Substitutions in a minibinder directed at a DinB-like protein

The target was a DinB-like domain-containing protein from Chloroflexota, or possibly one domain of it. Its site comprised several helical segments, short strands and a loop bearing a tryptophan.

Target sequence: MNTFLQQHGEVYHETQVMREQLMDILSDSDLAFTPGGSNPTLGEICKEMGEVEYAYIGSLKLLKMDWSYRNPEAGLAGSVAQLKAWYSKLDEQLKVTMEGLTDEDLTKMIDRGWSLPVATQLHIYREALLIYAGKIAVYVKTMGKTMPPQMQSWIG

Starting 69-residue minibinder: SEGKFYAYLYSIDYLYKSGYLSEEHYQKLKKLLEKFRENPTPENEKEFISAFRKYLAYDFYMAQKRRAQ

Structure prediction before any mutation:
């Protein structure tokens, strides 16, 4: 087990739990919700979250960030079941990838338009999850739904 | 190049605060990064990145050695 997982594995898992709990309280019709203006639907945010995770997983393997991936699955942004299945696959791929990193790998540089170590990249992905949680909390409150437990505790 | 400077600064700050970099290595990296900011050549960038990788690898090694004791 590399030093990153020894020090941060628990908080990483607890951060991922927010999305799992969110999916447990949503219906397909909730995914159509938007607070208006230029804001995306909740389903579009959820699809983007998976595409972001896919890009981060690839960057850990290739040491280069590629933002071009879009999931072509029809109906994905409108289906809680499809999103949950996809997230389960992504989370397993991320877990296996992170467990396969050595401490030497953590110091290798990733090109994302500027260079940063793999260890920093892992912290930045967790920050991205927190940013999405902050955005989604507004949607959940506006819809009048009860906040998922981890989001309530960490985001409010 | 200003964007690169702030991205590199963010990275070393975060890793220092997270316990991955020693104070000594963090301060040396900041000096190399200021050199890059003042004269943003590929050579100065490579000097910073090489030191960053080396110091980070060393600090992980030292942390592992201390745990084995």
């Amino acid at each position: 087990m590399n030093t990153f997982l020894q020090q941060h594995g628990e908080v990483y898992h607890e951060t991922q739990v927010m999305r799992e709990q969110l999916m447990d309280i949503l219906s397909d019709s909730d995914l159509a919700f938007t607070p208006g203006g230029s804001n995306p639907t909740l389903g579009e945010i959820c699809k983007e979250m998976g595409e972001v995770e896919y890009a981060y997983i690839g960057s850990l393997k290739l040491l280069k960030m590629d933002w071009s991936y879009r999931n072509p699955e029809a109906g994905l942004a409108g289906s809680v079941a499809q999103l949950k299945a996809w997230y389960s696959k992504l989370d397993e791929q991320l877990k296996v990838t992170m467990e396969g990193l050595t401490d030497e790998d953590l110091t290798k540089m990733i090109d994302r338009g500027w260079s940063l170590p793999v260890a920093t990249q892992l912290h930045i992905y967790r920050e991205a999850l927190l940013i999405y949680a902050g955005k989604i909390a507004v949607y959940v409150k506006t819809m009048g739904k009860t906040m998922p437990p981890q989001m309530q505790s960490w985001i409010g | 190049s200003e964007g690169k400077f702030y991205a590199y600064l963010y990275s070393i700050d975060y890793l220092y605060k997270s316990g991955y970099l020693s104070e000594e290595h963090y301060q040396k990296l900041k000096k190399l990064l200021e050199k890059f900011r003042e004269n943003p050549t590929p050579e100065n960038e490579k000097e910073f990145i090489s030191a960053f990788r080396k110091y980070l690898a060393y600090d992980f090694y030292m942390a592992q050695k201390r745990r084995a004791q």

All structures and binding outcomes were computed, and none was measured. Initially, binder helix 1 lay against target Trp114, Thr120, His123 and Glu127, while helix 3 covered target Thr107, Met109 and Pro117. Each mutant of the binder was compared with the template, meaning the best design up to that point.

Ser11Ala/Ala57Lys/Phe60His appeared detrimental to predicted binding. The mutant could not be placed reliably on the target. Alanine cannot supply the hydrogen bond that binder Ser11 had made to target Thr120, which may have contributed, although both residues changed on helix 3 had also packed against target Thr107.

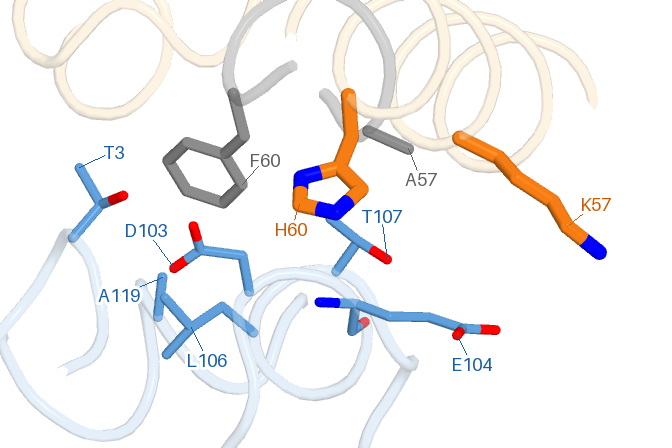
Phe60His and Ala57Lys near target Thr3, Leu106 and Thr107, with old side chains gray, new ones orange and target residues blue. Each close-up shows one of several predicted models, with close polar atoms joined by dashes; a bond that most other predictions lack is treated as absent in the text.

For the binder carrying Tyr14Leu/Leu56Val/Phe60Tyr/Arg67Glu, modelled association was disfavored relative to the template. Its position was uncertain, but the shorter valine may have been unable to span target Thr107 and Pro117 as binder Leu56 had.

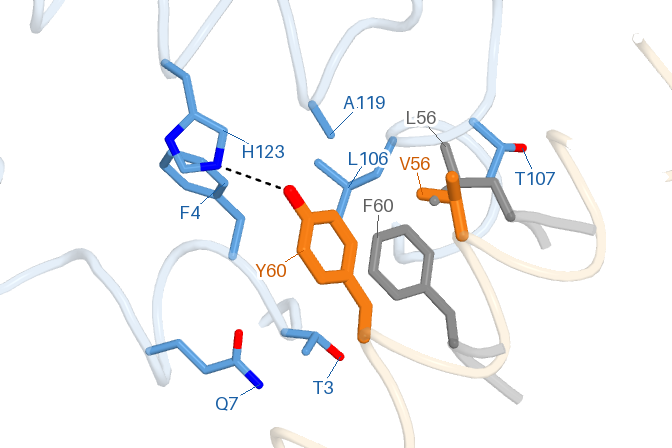
Phe60Tyr and Leu56Val beside target Thr3, Leu106 and Thr107.

Relative to the template, Tyr14Glu/Tyr20Phe/Leu56Glu was predicted to bind worse. No dependable arrangement emerged. Two packing side chains had become carboxylates, which are costly to remove from water, and phenylalanine lacked the hydroxyl of binder Tyr20, which had bonded to target Gln7 and His8.

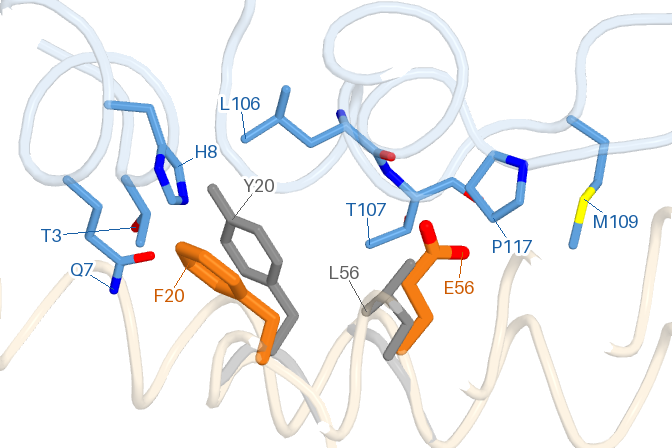
Tyr20Phe and Leu56Glu laid onto the template's pose, near target Gln7, His8, Thr107 and Pro117.

Ala7Leu/Ser18Asp/Arg53Glu/Ala57Lys appeared highly beneficial to predicted binding, and this mutant became the template. Whereas binder Ser18 had only grazed the site, Asp18 formed hydrogen bonds to target His8 and His123 and a backbone hydrogen bond to target Gln7. A carboxylate is a good acceptor for histidine donors, so it plausibly helped, although its effect was not isolated. Binder Leu7 offered target Trp114 a larger hydrophobic surface, Glu53 rested against target Met109, and Lys57 made little contact. Binder Tyr20 exchanged target His8 for Ala119 and the Phe4 backbone, while binder Leu15 gained packing on target Pro117.

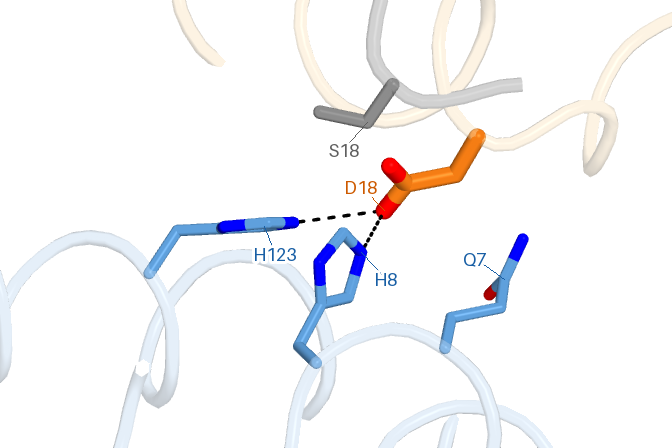
Ser18Asp among target Gln7, His8 and His123.

With Leu7Phe/Asp18Asn/Tyr20Ala/Lys57Glu, computed association was strongly disfavored. The complex was too uncertain to interpret, but neutralizing binder Asp18 and removing the Tyr20 ring may together have loosened the hold around target Gln7 and His8.

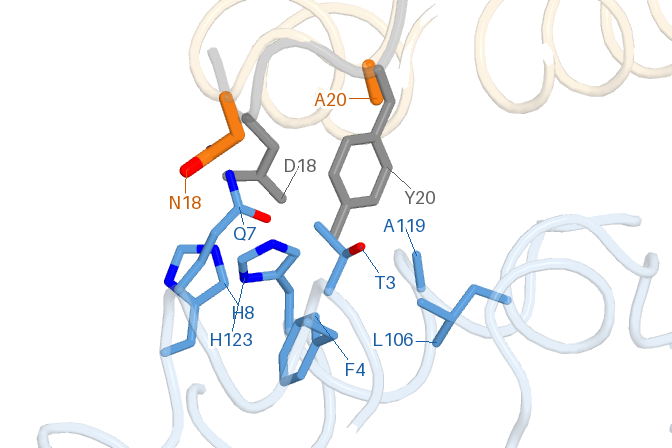
Tyr20Ala and Asp18Asn laid onto the template's pose, near target Gln7, His8 and His123.

Tyr8Arg/Leu15Ile/Glu53Ser/Gln64Asp was expected to bind worse than the template. Binder Gln64 had hydrogen-bonded to target Thr3 and Asp103, whereas aspartate placed a like charge beside the latter, suggesting repulsion. Binder Ile15 retained target Pro117 but lost Ala119, and binder Ser53 scarcely reached target Met109. The arginine still lay against target Trp114.

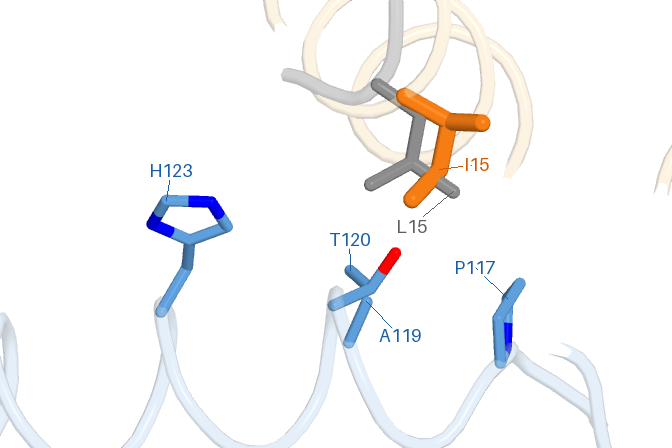
Leu15Ile beside target Pro117 and Ala119.

Leu15Thr/Asp18Ala/Glu53Trp/Phe60Glu appeared severely detrimental to predicted binding. With no trustworthy placement, the causes could only be inferred. Alanine removed the carboxylate that had paired with the target histidines, and binder Glu60 would have brought negative charge toward target Asp103.

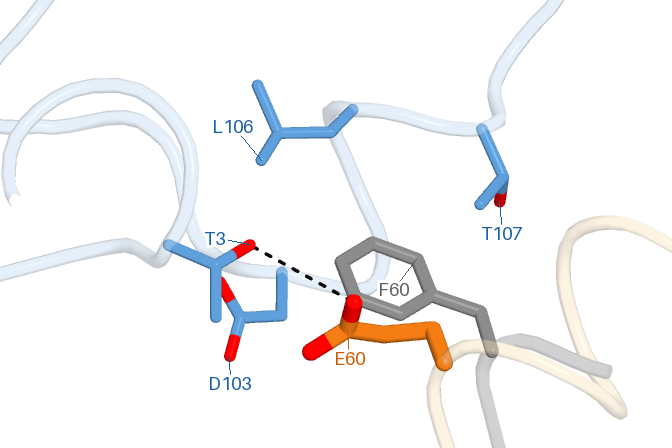
Phe60Glu near target Asp103, Leu106 and Thr107.

For Tyr14Gln/Ile49Tyr/Phe52Ile, modelled association was much less favorable than for the template. Binder Gln14 kept target His123 but lost its packing and hydrogen bond with target Glu127. Binder Tyr49 still met target Ser115, and Ile52 touched target Met109 as well as Pro117. Elsewhere, binder Leu15 lost target Ala119, and binder Phe60 lost target Thr3 and Leu106, suggesting a broadly poorer fit.

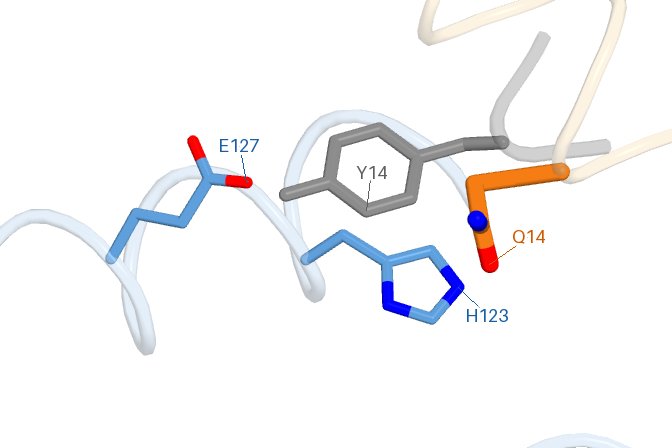
Tyr14Gln beside target His123 and Glu127.

Relative to the template, Lys4Gln/Tyr14Thr/Tyr20Met/Phe60His was predicted to bind far better, and all four substitutions were carried forward. Binder Gln4 settled against target Trp114, the flexible, nonpolar Met20 against target Leu106 and Ala119, and His60 against target Asp103, Glu104 and Thr107, an acidic patch that may suit histidine. Binder Leu7 and Tyr8 gained target Leu116, and Tyr10 gained target Thr120. Binder Thr14 retained only target His123, so the bond from this position to target Glu127 was evidently dispensable here. Closer packing along helix 1 may have outweighed the several hydrogen bonds lost. Phe60His had also occurred in an unfavorable mutant and could not be credited alone.

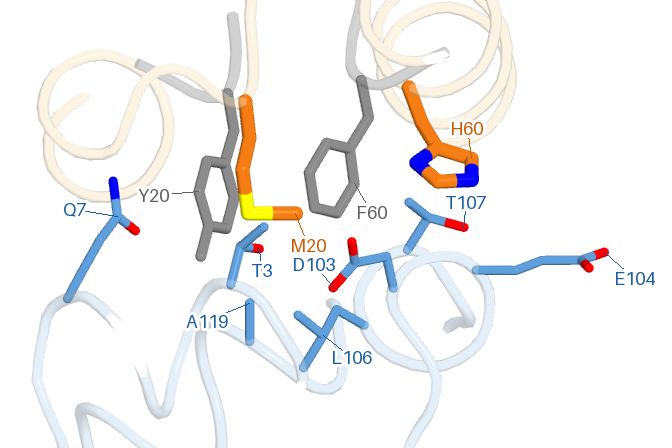
Tyr20Met and Phe60His near target Asp103, Glu104, Leu106 and Ala119.

Asp13Asn/Lys28Glu/Ile49Glu appeared beneficial to predicted binding and gave the new template. Binder Ile49 had simply packed against target Met109 and Ser115, whereas Glu49 hydrogen-bonded to both the backbone and side chain of that serine. This was the likeliest source of the gain, since binder positions 13 and 28 made no persistent contact, though indirect effects remained possible. Binder Leu7 lost contact with target Leu116.

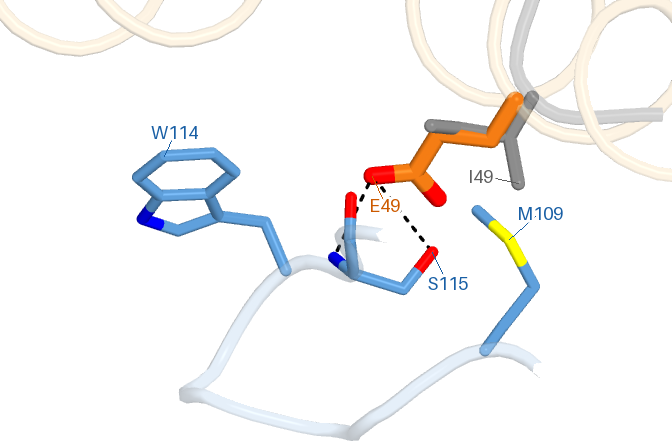
Ile49Glu beside target Met109, Trp114 and Ser115.

For the binder carrying Tyr6Asn/Ser11Ala/Phe52Leu, computed association was disfavored. Binder Ala11 still touched target Thr120 but lost the hydrogen bond, again suggesting a role for the hydroxyl. Binder Asn6 lay outside the interface, and Leu52 added contact with target Met109. Other losses included the bond from binder Glu49 to the target Ser115 side chain and the packing of binder Thr14 on target His123.

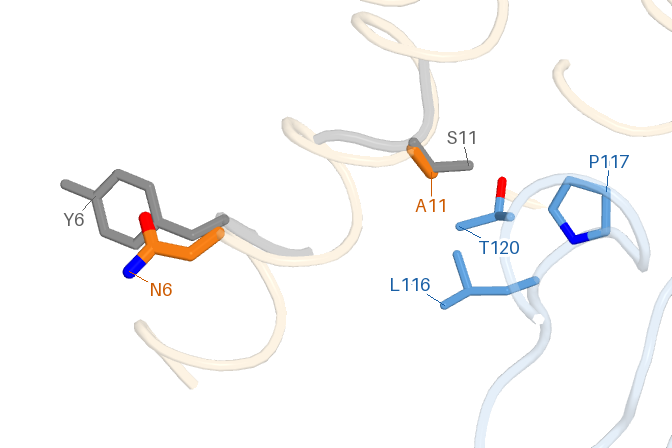
Ser11Ala and Tyr6Asn, with target Leu116, Pro117 and Thr120.

Ser11Thr/Glu53Ile/Leu56Glu was expected to bind far worse than the template. It adopted no well-defined position. Threonine retained a hydroxyl, but its extra methyl may have crowded target Thr120, while binder Glu56 would have put charge against the nonpolar ring of target Pro117.

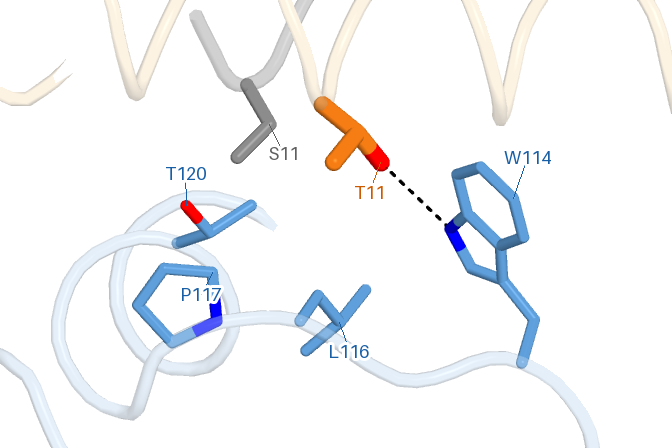
Ser11Thr near target Leu116, Pro117 and Thr120.

Gln4Arg/Tyr8Glu/Tyr10Asp/Glu49Ser appeared highly detrimental to modelled binding. New contacts could not be assigned. Acids had replaced binder Tyr8, which covered target Trp114 and Leu116, and binder Tyr10, which bonded to target Glu127. Lost aromatic packing and repulsion from that glutamate were plausible causes, as was the loss of binder Glu49.

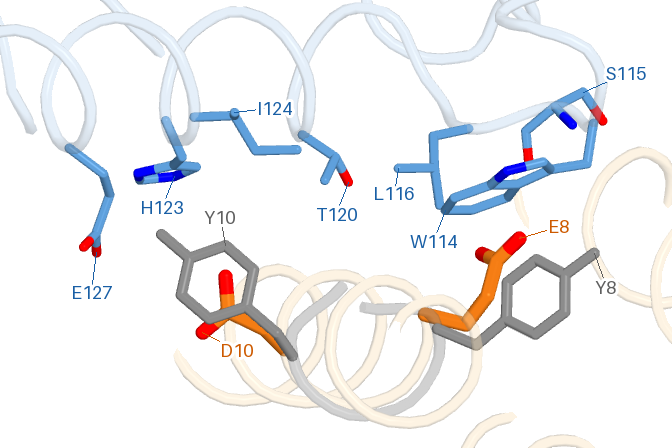
Tyr10Asp and Tyr8Glu laid onto the template's pose, near target Trp114, Leu116 and Glu127.

With Gln4Leu/Leu7Gln/Glu45Pro/Glu49Gln, predicted association was less favorable than with the template. Binder Leu4 and Gln7 both met target Trp114, the glutamine adding a hydrogen bond, but binder Gln49 lost both bonds to target Ser115. The neutral amide may have been a poorer acceptor, and proline could have disturbed helix 3.

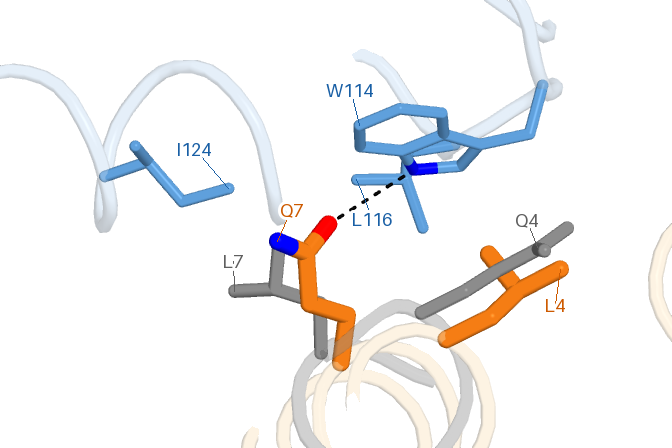
Leu7Gln and Gln4Leu near target Trp114, Leu116 and Ile124.

Relative to the template, Tyr8Trp/Phe52Val/Glu53Met/Leu56Ala was predicted to bind much worse. No convincing complex was obtained. Shrinking binder Phe52 and Leu56 together probably uncovered target Pro117, although the bulkier ring at binder position 8 might also have interfered.

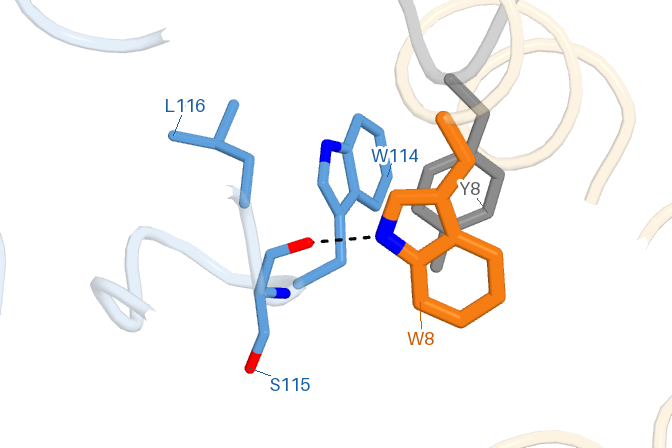
Tyr8Trp beside target Trp114, Ser115 and Leu116.

Glu49Tyr/Glu53Ile/Leu56Phe appeared strongly detrimental to computed binding. Its placement was also unresolved. The added hydrophobic bulk on helix 3 may have fitted poorly around target Met109 and Pro117, and it came at the expense of the carboxylate that had engaged target Ser115.

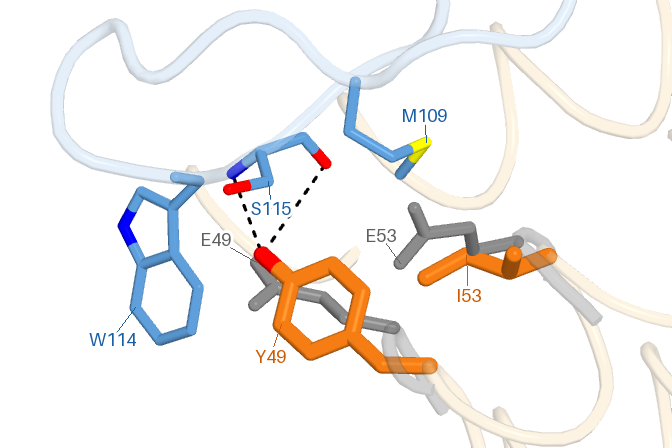
Glu49Tyr and Glu53Ile near target Met109, Trp114 and Ser115.

For Gln4Lys/Phe52Gln/Glu53His, modelled association was disfavored. The new side chains kept their respective target partners, Trp114, Pro117 and Met109, but binder Thr14 and Leu15 lost target His123 and Ala119. The contacts gave only a partial explanation, though an amide may cover proline less well than an aromatic ring does.

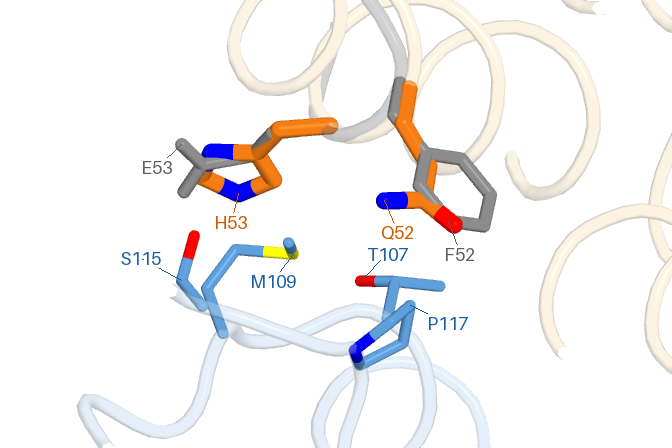
Phe52Gln and Glu53His beside target Met109 and Pro117.

The best design overall was the template established by Asp13Asn/Lys28Glu/Ile49Glu, which also carried Ala7Leu/Ser18Asp/Arg53Glu/Ala57Lys and Lys4Gln/Tyr14Thr/Tyr20Met/Phe60His. It was predicted to bind far better than the starting design, with a confidently modelled interface.

Final sequence: SEGQFYLYLYSINTLYKDGMLSEEHYQELKKLLEKFRENPTPENEKEFESAFEKYLKYDHYMAQKRRAQ

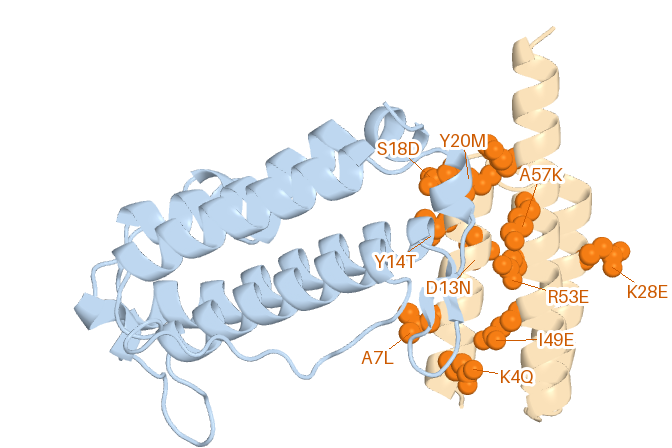
The final complex, with the target pale blue, the binder pale orange and side chains differing from the start as orange spheres.

Taken together, the predictions favored close packing supported by a few well-placed polar groups, although every preference was inferred from combined substitutions. Binder Gln4, Leu7 and the aromatic Tyr8 gathered around target Trp114, while the hydrophobic binder residues Leu15, Phe52 and Leu56 covered target Pro117. The favored polar groups were a small hydroxyl at binder position 11 for target Thr120, tyrosine at 10 for target Glu127, aspartate at 18 for target His8 and His123, and glutamate at 49 for target Ser115. Binder Thr14, Met20, Glu53 and His60 completed the surface. The predictions disfavored mutants that removed those hydrogen-bonding groups, replaced binder Phe52 or Leu56, or brought acidic side chains toward target Asp103 or Glu127.